# Helix 1 and Its Neighbours on MdlB: A Minibinder Case Study

The target was the multidrug resistance-like ATP-binding protein MdlB from *Lysinibacillus sphaericus*, possibly a single domain of it.

Target sequence: MVSDYSLPYIKLQKKKLISFSIKQKKLNFIVGKNGSGKTTFVNMLNGYIDVPDGVIKIGSRDINSISLECLRMNVRTLYQTPEFVDDEIISFIEDYQELKRNISLQIKELIDRHLYKYENKKFINNLSGGEKQLLCFFEALLSKPKILIIDEGFSNLDSTTTKECLNILNEIKYDTTILIVTHDVSLLNIYESHIINFY

Starting binder, the first reference: PSAEEMQELLNAGIRLMVKFKAIGEKYEEEHGQKEKVEAYKKQLEEIFEEFAQMDEINEETYKEKSGQMEALLKELLQ

Folding the sequences together gives this model.
């Protein structure tokens, strides 16, 4: 089962009490202004920020009962400004060629449509911000995490490419818990979605 | 109102704002008037932000703010 979260919660910097859950099998969106606590929440989920006992559960388990290694292996976060361990694009190309038989046709078609952007470049540092974000998304699709968090990770993509990525997320939501953190509210009506309001 | 009810009303407000922004973008494709449409979209955002900052978020305040958004849409389409 992909994880479903319920949070009894005290509101961050807001006067309203907030309690919410992230749903399996749905696109989940967190929306709100900068400084509303969205990034703090993301970093609690991926294990970078300490969480008080009883605040976050993954399934039936308090997050503090789950090892940090387990969280980081199962939670993949795509940030607005991705960082890469390896600056060489050939590593991605080789991984894709090896793994492409193990992904859905729709994912393969998406990657193939955009592959030309990467095949004639050697270093990730030479990519545009949107090309870096898209590459990071492709790597996440190949890794098949249990929880995929998009923290402004589509912000530099054009609208057509963003919609293509949302189409893929809508397909994989049955096998991966999807959380999209964004201030771009135009994304909310493309597919049926669950909205979590941090305003 | 419960925390869950307030979330539902805030989400309804966002969905209405996004729907009305999309109508404005279609209006721009058909009639141009980019500056008018941008002002309209900004006004929609201001109404939602006022709603989100209210001390009382309930069906009555939602109807007030959604009515303001509807009035803006009617003004645009005239």
């Amino acid at each position: 089962m992909v994880s479903d979260y319920s949070l009894p919660y005290i509101k961050l910097q807001k006067k309203k009490l907030i309690s919410f859950s992230i749903k399996q099998k749905k696109l989940n969106f967190i929306v709100g202004k900068n400084g509303s606590g969205k990034t703090t929440f993301v970093n609690m989920l991926n294990g970078y920020i300490d969480v008080p006992d009883g605040v976050i559960k993954i399934g039936s388990r308090d997050i503090n009962s789950i090892s940090l290694e387990c969280l980081r292996m199962n939670v993949r976060t795509l940030y607005q400004t991705p960082e890469f361990v390896d600056d060489e694009i050939i590593s991605f190309i080789e991984d894709y060629q090896e793994l492409k038989r193990n992904i859905s046709l729709q994912i393969k078609e998406l990657i193939d449509r955009h592959l030309y952007k990467y095949e004639n470049k050697k270093f990730i540092n030479n990519l545009s911000g949107g090309e870096k974000q898209l590459l990071c998304f492709f790597e996440a699709l190949l890794s098949k995490p249990k929880i995929l968090i998009i923290d402004e990770g589509f912000s530099n993509l054009d609208s057509t490419t963003t919609k293509e990525c949302l189409n893929i997320l809508n397909e994989i939501k049955y096998d991966t818990t999807i959380l999209i953190v964004t201030h771009d509210v135009s994304l909310l009506n493309i597919y049926e979605s669950h909205i979590i309001n941090f305003y | 109102p419960s925390a869950e009810e307030m979330q539902e009303l805030l989400n309804a407000g966002i969905r209405l704002m996004v729907k009305f922004k999309a109508i404005g973008e279609k209006y721009e494709e058909e009639h141009g008037q980019k500056e008018k449409v941008e002002a309209y979209k900004k006004q929609l955002e201001e109404i939602f932000e006022e709603f989100a900052q209210m001390d009382e978020i309930n069906e009555e305040t939602y109807k007030e703010k959604s009515g303001q958004m509807e009035a803006l849409l009617k003004e645009l389409l005239q």

The structures and the changes in binding described here are a computational model's predictions; none was observed in an experiment.

## Helix 1 across the target's loops and strands

The first mutant carried M6Q. M6 lies near the start of the binder's helix 1, where its side chain packed against K16 of the target. The predicted outcome of M6Q for engagement of the target was no real change, and the reference was kept. Q6 made only slight contact with target K16, and binder I14 no longer packed on target V185. Glutamine is about as long as methionine but polar, so some loss of packing is unsurprising; the contact with K16 was probably worth little.

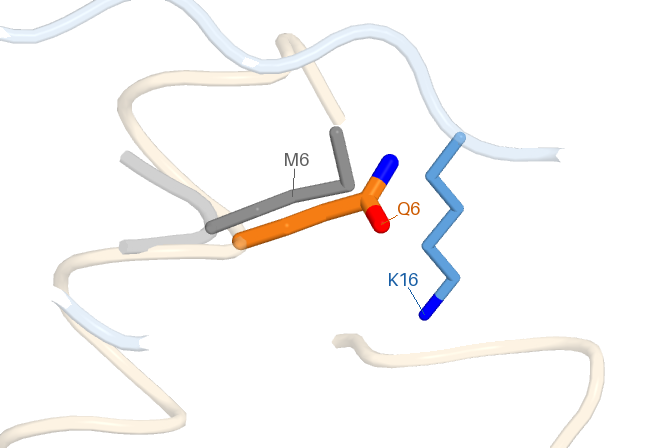
M6Q beside target residue K16, with the old side chain in gray, the new one in orange and the target in blue. These views use one predicted model apiece and draw its polar contacts as dashes; only those that persist from model to model count as bonds in the text.

The next substitution was V18A, further along helix 1. V18 packed on V185 and N189 of the target. Of the two, the reference and the V18A mutant, the better predicted binder was the mutant, by a large margin, and it became the new reference. A18 kept the contact with V185 but gave up N189. Elsewhere, binder A3 now packed on K16 and I14 on I195, while Q7 exchanged its hydrogen bond to the backbone of N197, and its packing there, for a hydrogen bond to the N197 side chain. The smaller alanine may have let the helix settle more favourably, though this is an inference.

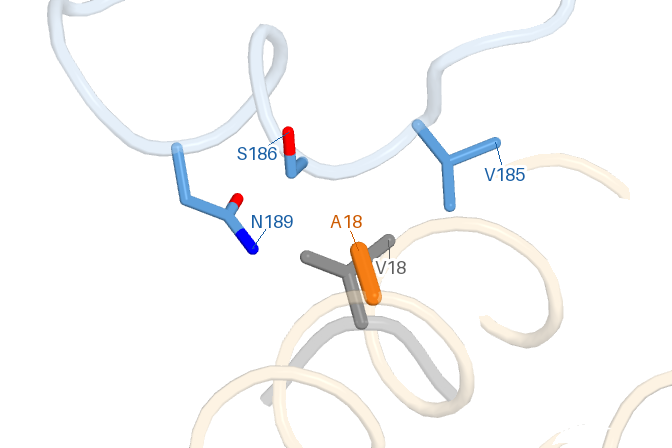
V18A beside target residues V185, S186 and N189.

N11L came next, in the middle of the helix 1 contact surface. N11 was doing several jobs: its side chain hydrogen-bonded to the backbone of target I195 and to N197, and it also packed on I195. Where N11L was made, this binder's predicted affinity fell sharply, and the reference stood. The model gave no reliable placement for the mutant, so its new contacts cannot be described. A likely reason is that leucine, being wholly hydrophobic, cannot replace asparagine's hydrogen bonds.

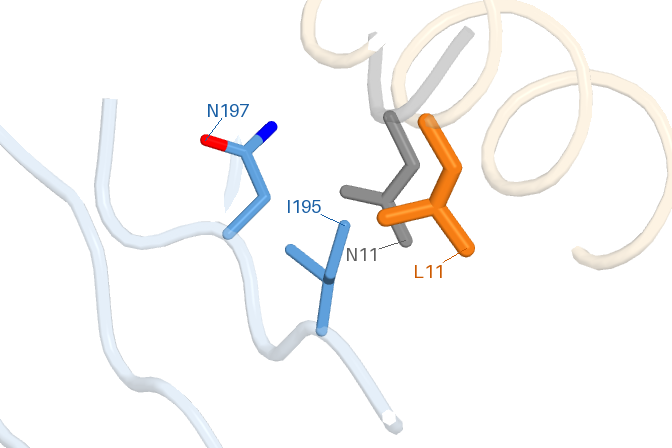
N11L beside target residues I195 and N197.

One mutant then combined I14L + M17Q. I14 packed on I195 and Y199 of the target, and M17 packed on V185. The predicted outcome of the pair for engagement of the target was a plain improvement, and both substitutions were carried forward. L14 packed on V31 and Y199, and Q17 still packed on V185. The unchanged R15 gained hydrogen bonds as well: its side chain to the backbone of L188 and to N189, and its own backbone to N189. The added polar contacts probably helped, but the two substitutions were made together, so neither can be given the credit.

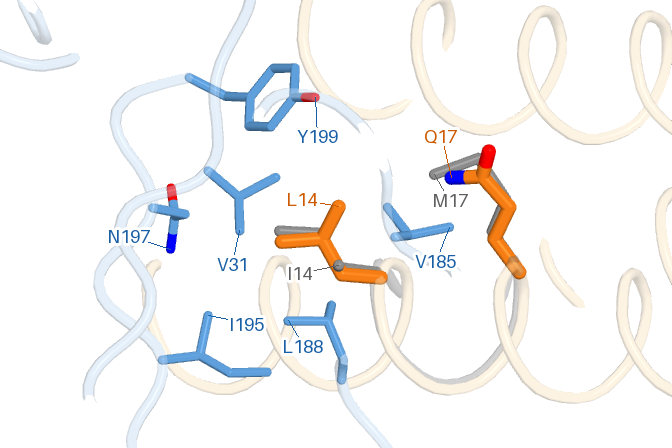
I14L + M17Q beside target residues V31, V185, L188, I195, N197 and Y199.

## The loop after helix 2

M54L changed a residue in the loop that follows helix 2. The link from M54 to the target ran through its backbone, which hydrogen-bonded to K14. Of the two, the reference and the M54L mutant, the better predicted binder was the reference, by a plain margin, so M54 stayed. In the mutant the hydrogen bond was gone and L54 only brushed K15. The lost bond fits the weaker prediction. Why one hydrophobic side chain in place of another should disturb a backbone contact is not clear from the contacts.

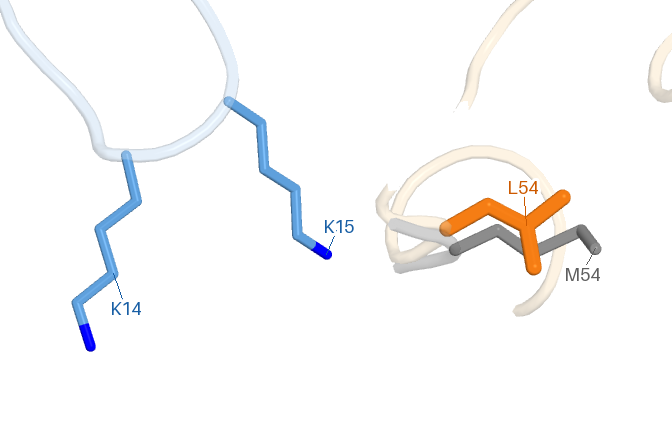
M54L beside target residues K14 and K15.

## Both helices beside I195, N197 and Y199

The next mutant joined N11G on helix 1 to F48I on helix 2. N11 still held its hydrogen bonds to the I195 backbone and to N197, along with its packing on I195, while F48 packed on Y199. Where N11G + F48I was made, this binder's modelled affinity dropped steeply, and neither substitution was kept. G11 was left with only a faint contact to I195, and I48 had no steady contact with the target. Q7 regained its bond to the N197 backbone and its packing there but lost its bond to the N197 side chain; R15 packed on N189, and A3 left K16. Glycine has no side chain with which to hydrogen-bond, and isoleucine has no aromatic ring. Either lack could have contributed, and this mutant does not separate them.

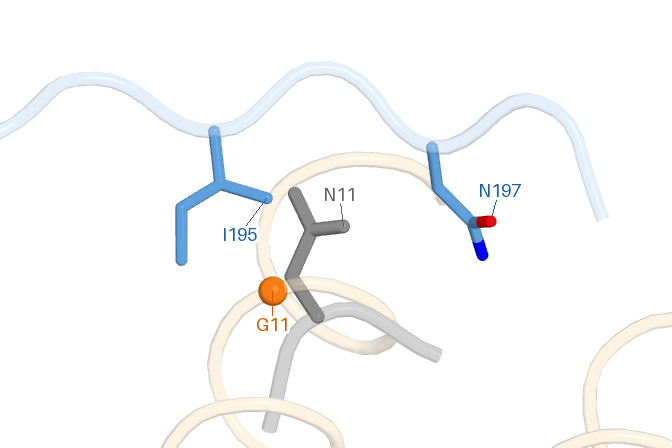
N11G, from the N11G + F48I mutant, beside target residues I195 and N197.

## The far end of helix 1 and the S186–S193 loop

A22N lay toward the far end of helix 1, where A22 had no steady contact with the target. The predicted outcome of A22N for engagement of the target was an improvement, plain in size, and N22 entered the reference. Its side chain formed a hydrogen bond to the backbone of S186. The likely reason is simple: a polar side chain could use a backbone partner that alanine could not.

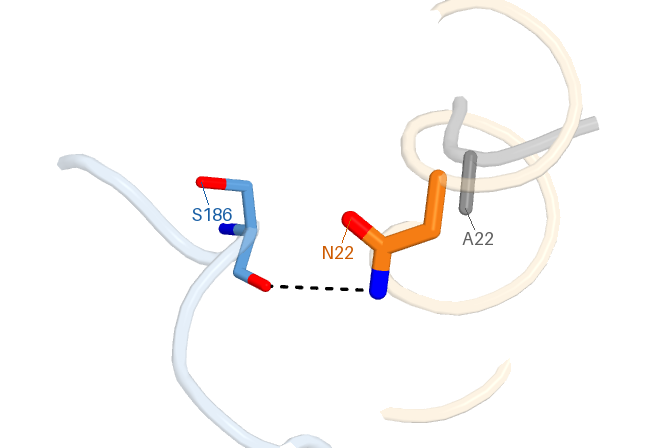
A22N beside target residue S186.

R15Q tested the busiest residue on helix 1. The side chain of R15 hydrogen-bonded to the backbone of L188 and S193 and to the side chains of N189 and S193, its backbone bonded to N189, and it packed on I195. Of the two, the reference and the R15Q mutant, the better predicted binder was the reference, again by a plain margin. Q15 kept the packing on I195 but none of the hydrogen bonds. Glutamine is shorter than arginine and carries no charge, which probably explains why it could not hold the same network.

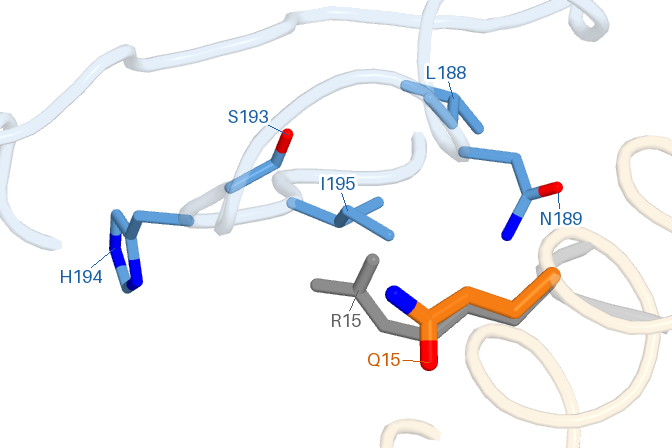
R15Q beside target residues L188, N189, S193, H194 and I195.

## Positions away from the contact surface

T61A fell on helix 3, where T61 had no steady contact with the target. Where T61A was made, this binder's predicted affinity was about the same, and the reference was retained. A61 touched nothing on the target either. Three contacts elsewhere disappeared: the backbone bonds from P1 to K16 and from M54 to K14, and a bond from Q7 to Q13. The substitution itself does not explain those losses, and they had little net effect on the prediction.

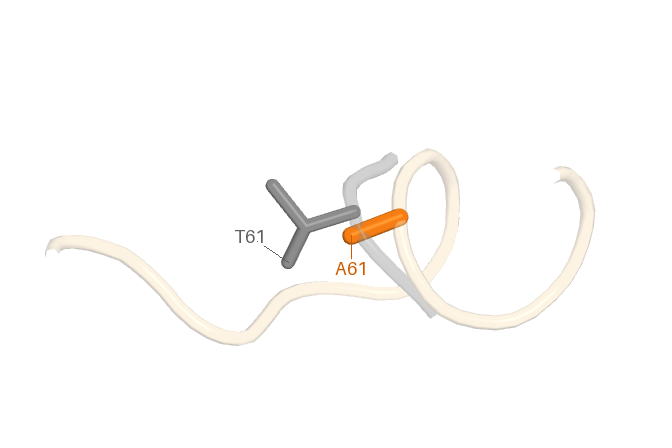
T61A, with no target residue close enough to be drawn.

G13A + N58T paired a helix 1 position with one in the loop before helix 3. Neither G13 nor N58 had a steady contact with the target. The predicted outcome of the pair for engagement of the target was no meaningful change, and the reference went on unaltered. A13 and T58 made no steady contacts of their own, which fits the flat result.

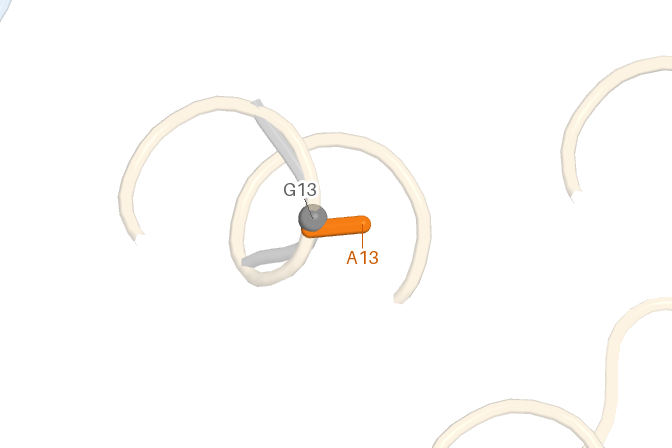
G13A, from the G13A + N58T mutant, with no target residue close enough to be drawn.

K41Y changed a helix 2 residue that also had no steady contact with the target. Of the two, the reference and the K41Y mutant, the better predicted binder was neither, and K41 was kept. Y41 remained clear of the target. Binder K21 shifted, giving up its packing on V185 for packing on S186 and a salt bridge with D184, an exchange that seemed to bring no net gain.

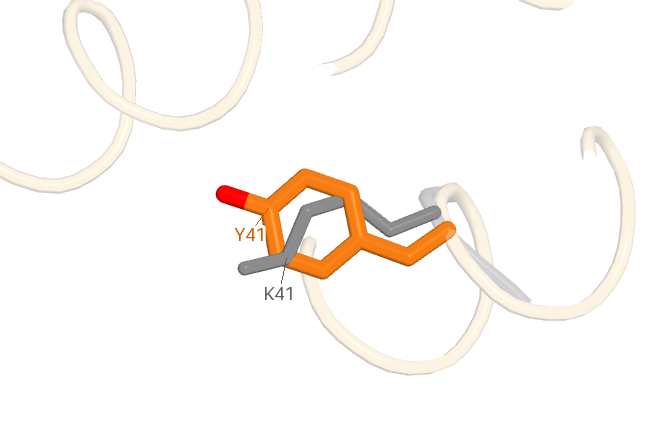
K41Y, with no target residue close enough to be drawn.

## Helix 1 and helix 2 at the polar and aromatic contacts

K21Q returned to the far part of helix 1, where K21 packed on V185. Where K21Q was made, this binder's modelled affinity was preserved, and the reference remained in place. Q21 made only light contact with V185 and S186, while neighbouring N22 now packed on S186. The charge on K21 was apparently not essential.

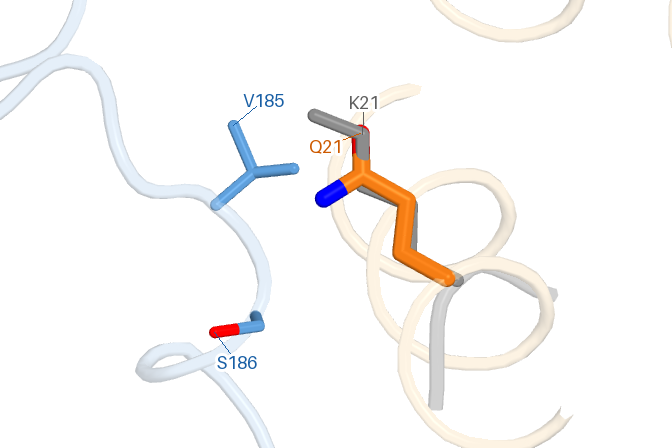
K21Q beside target residues V185 and S186.

F48L altered helix 2 at the residue that packed on Y199. The predicted outcome of F48L for engagement of the target was a large loss, and F48 was kept. No dependable pose emerged, so the mutant's contacts are unknown. Leucine is hydrophobic but not aromatic, and it may be a poor substitute for phenylalanine against a tyrosine.

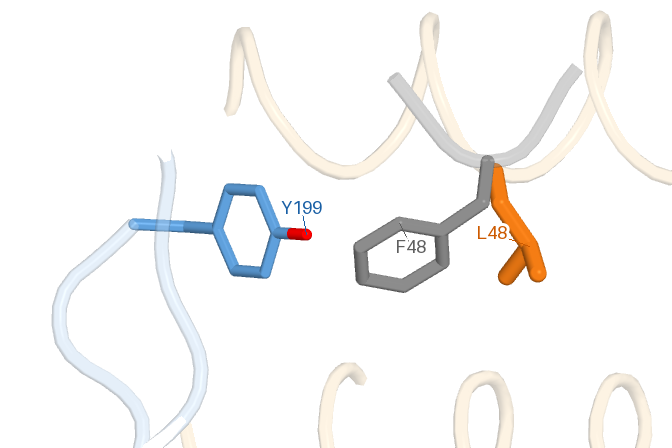
F48L beside target residue Y199.

R15D + N22S changed two polar contacts at once: R15, with its hydrogen bonds around L188, N189 and S193 and its packing on I195, and N22, bonded to the S186 backbone. Of the two, the reference and the R15D + N22S mutant, the better predicted binder was the reference, by a wide margin. The model could not place the mutant with confidence. Aspartate reverses arginine's charge and is much shorter, a probable source of trouble, but the share due to N22S cannot be told apart.

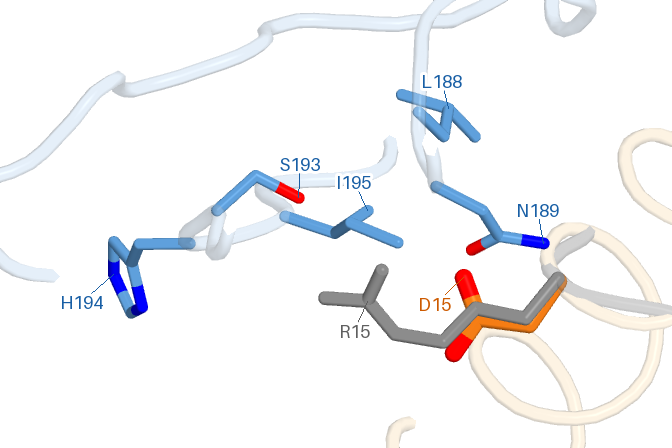
R15D, from the R15D + N22S mutant, laid onto the earlier design's pose beside target residues L188, N189, S193, H194 and I195.

N11Y put a large aromatic residue where N11 bonded to the I195 backbone and to N197 and packed on I195. Where N11Y was made, this binder's predicted affinity fell heavily, and the reference was unchanged. Again there was no trustworthy pose to read. Tyrosine is far bulkier than asparagine and lacks its amide group, so it probably could neither fit nor bond in the same way.

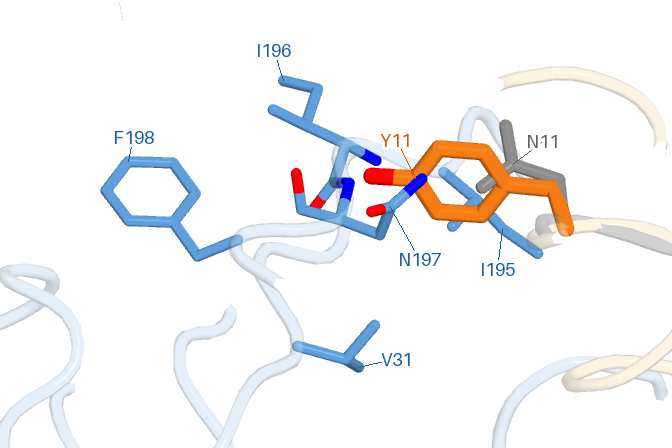
N11Y laid onto the earlier design's pose beside target residues V31, I195, I196, N197 and F198.

## What this surface asks of a binder

The best design overall carried I14L, M17Q, V18A and A22N, and was predicted to bind far better than the starting binder.

Final binder sequence: PSAEEMQELLNAGLRLQAKFKNIGEKYEEEHGQKEKVEAYKKQLEEIFEEFAQMDEINEETYKEKSGQMEALLKELLQ

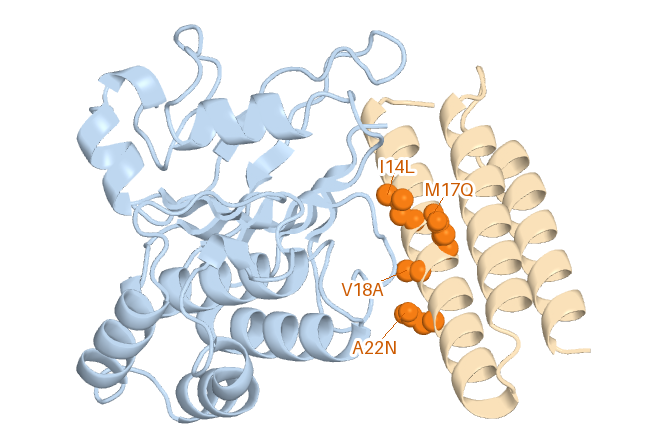
The whole final complex, with the target in pale blue, the binder in pale orange and the side chains that differ from the start shown as orange spheres.

The predictions favor a helix 1 that brings polar side chains to the target's I195–N197 strand and S186–S193 loop. Position 11 wants asparagine: leucine and tyrosine each brought a large predicted loss, and glycine fared no better, though it was tested only alongside F48I. Position 15 wants arginine, long, positively charged and rich in hydrogen bonds. Glutamine was plainly weaker there, and aspartate appeared only in a pair that did much worse. At position 22, asparagine was favored over alanine; serine was never tested alone.

Small and hydrophobic side chains have their places too. Alanine was strongly favored over valine at position 18, facing V185. Leucine at 14 and glutamine at 17 were favored as a pair, with their separate contributions unknown. On helix 2, position 48 wants phenylalanine against Y199: leucine alone was predicted to be much worse, and isoleucine failed to hold the contact in its paired mutant. Methionine was preferred to leucine at 54, for reasons the contacts only partly show.

Positions 6 and 21 tolerated glutamine, and the changes tried at 13, 41, 58 and 61 made little predicted difference. The main things to avoid are replacing the hydrogen-bonding residues at 11 and 15 and removing the aromatic ring at 48.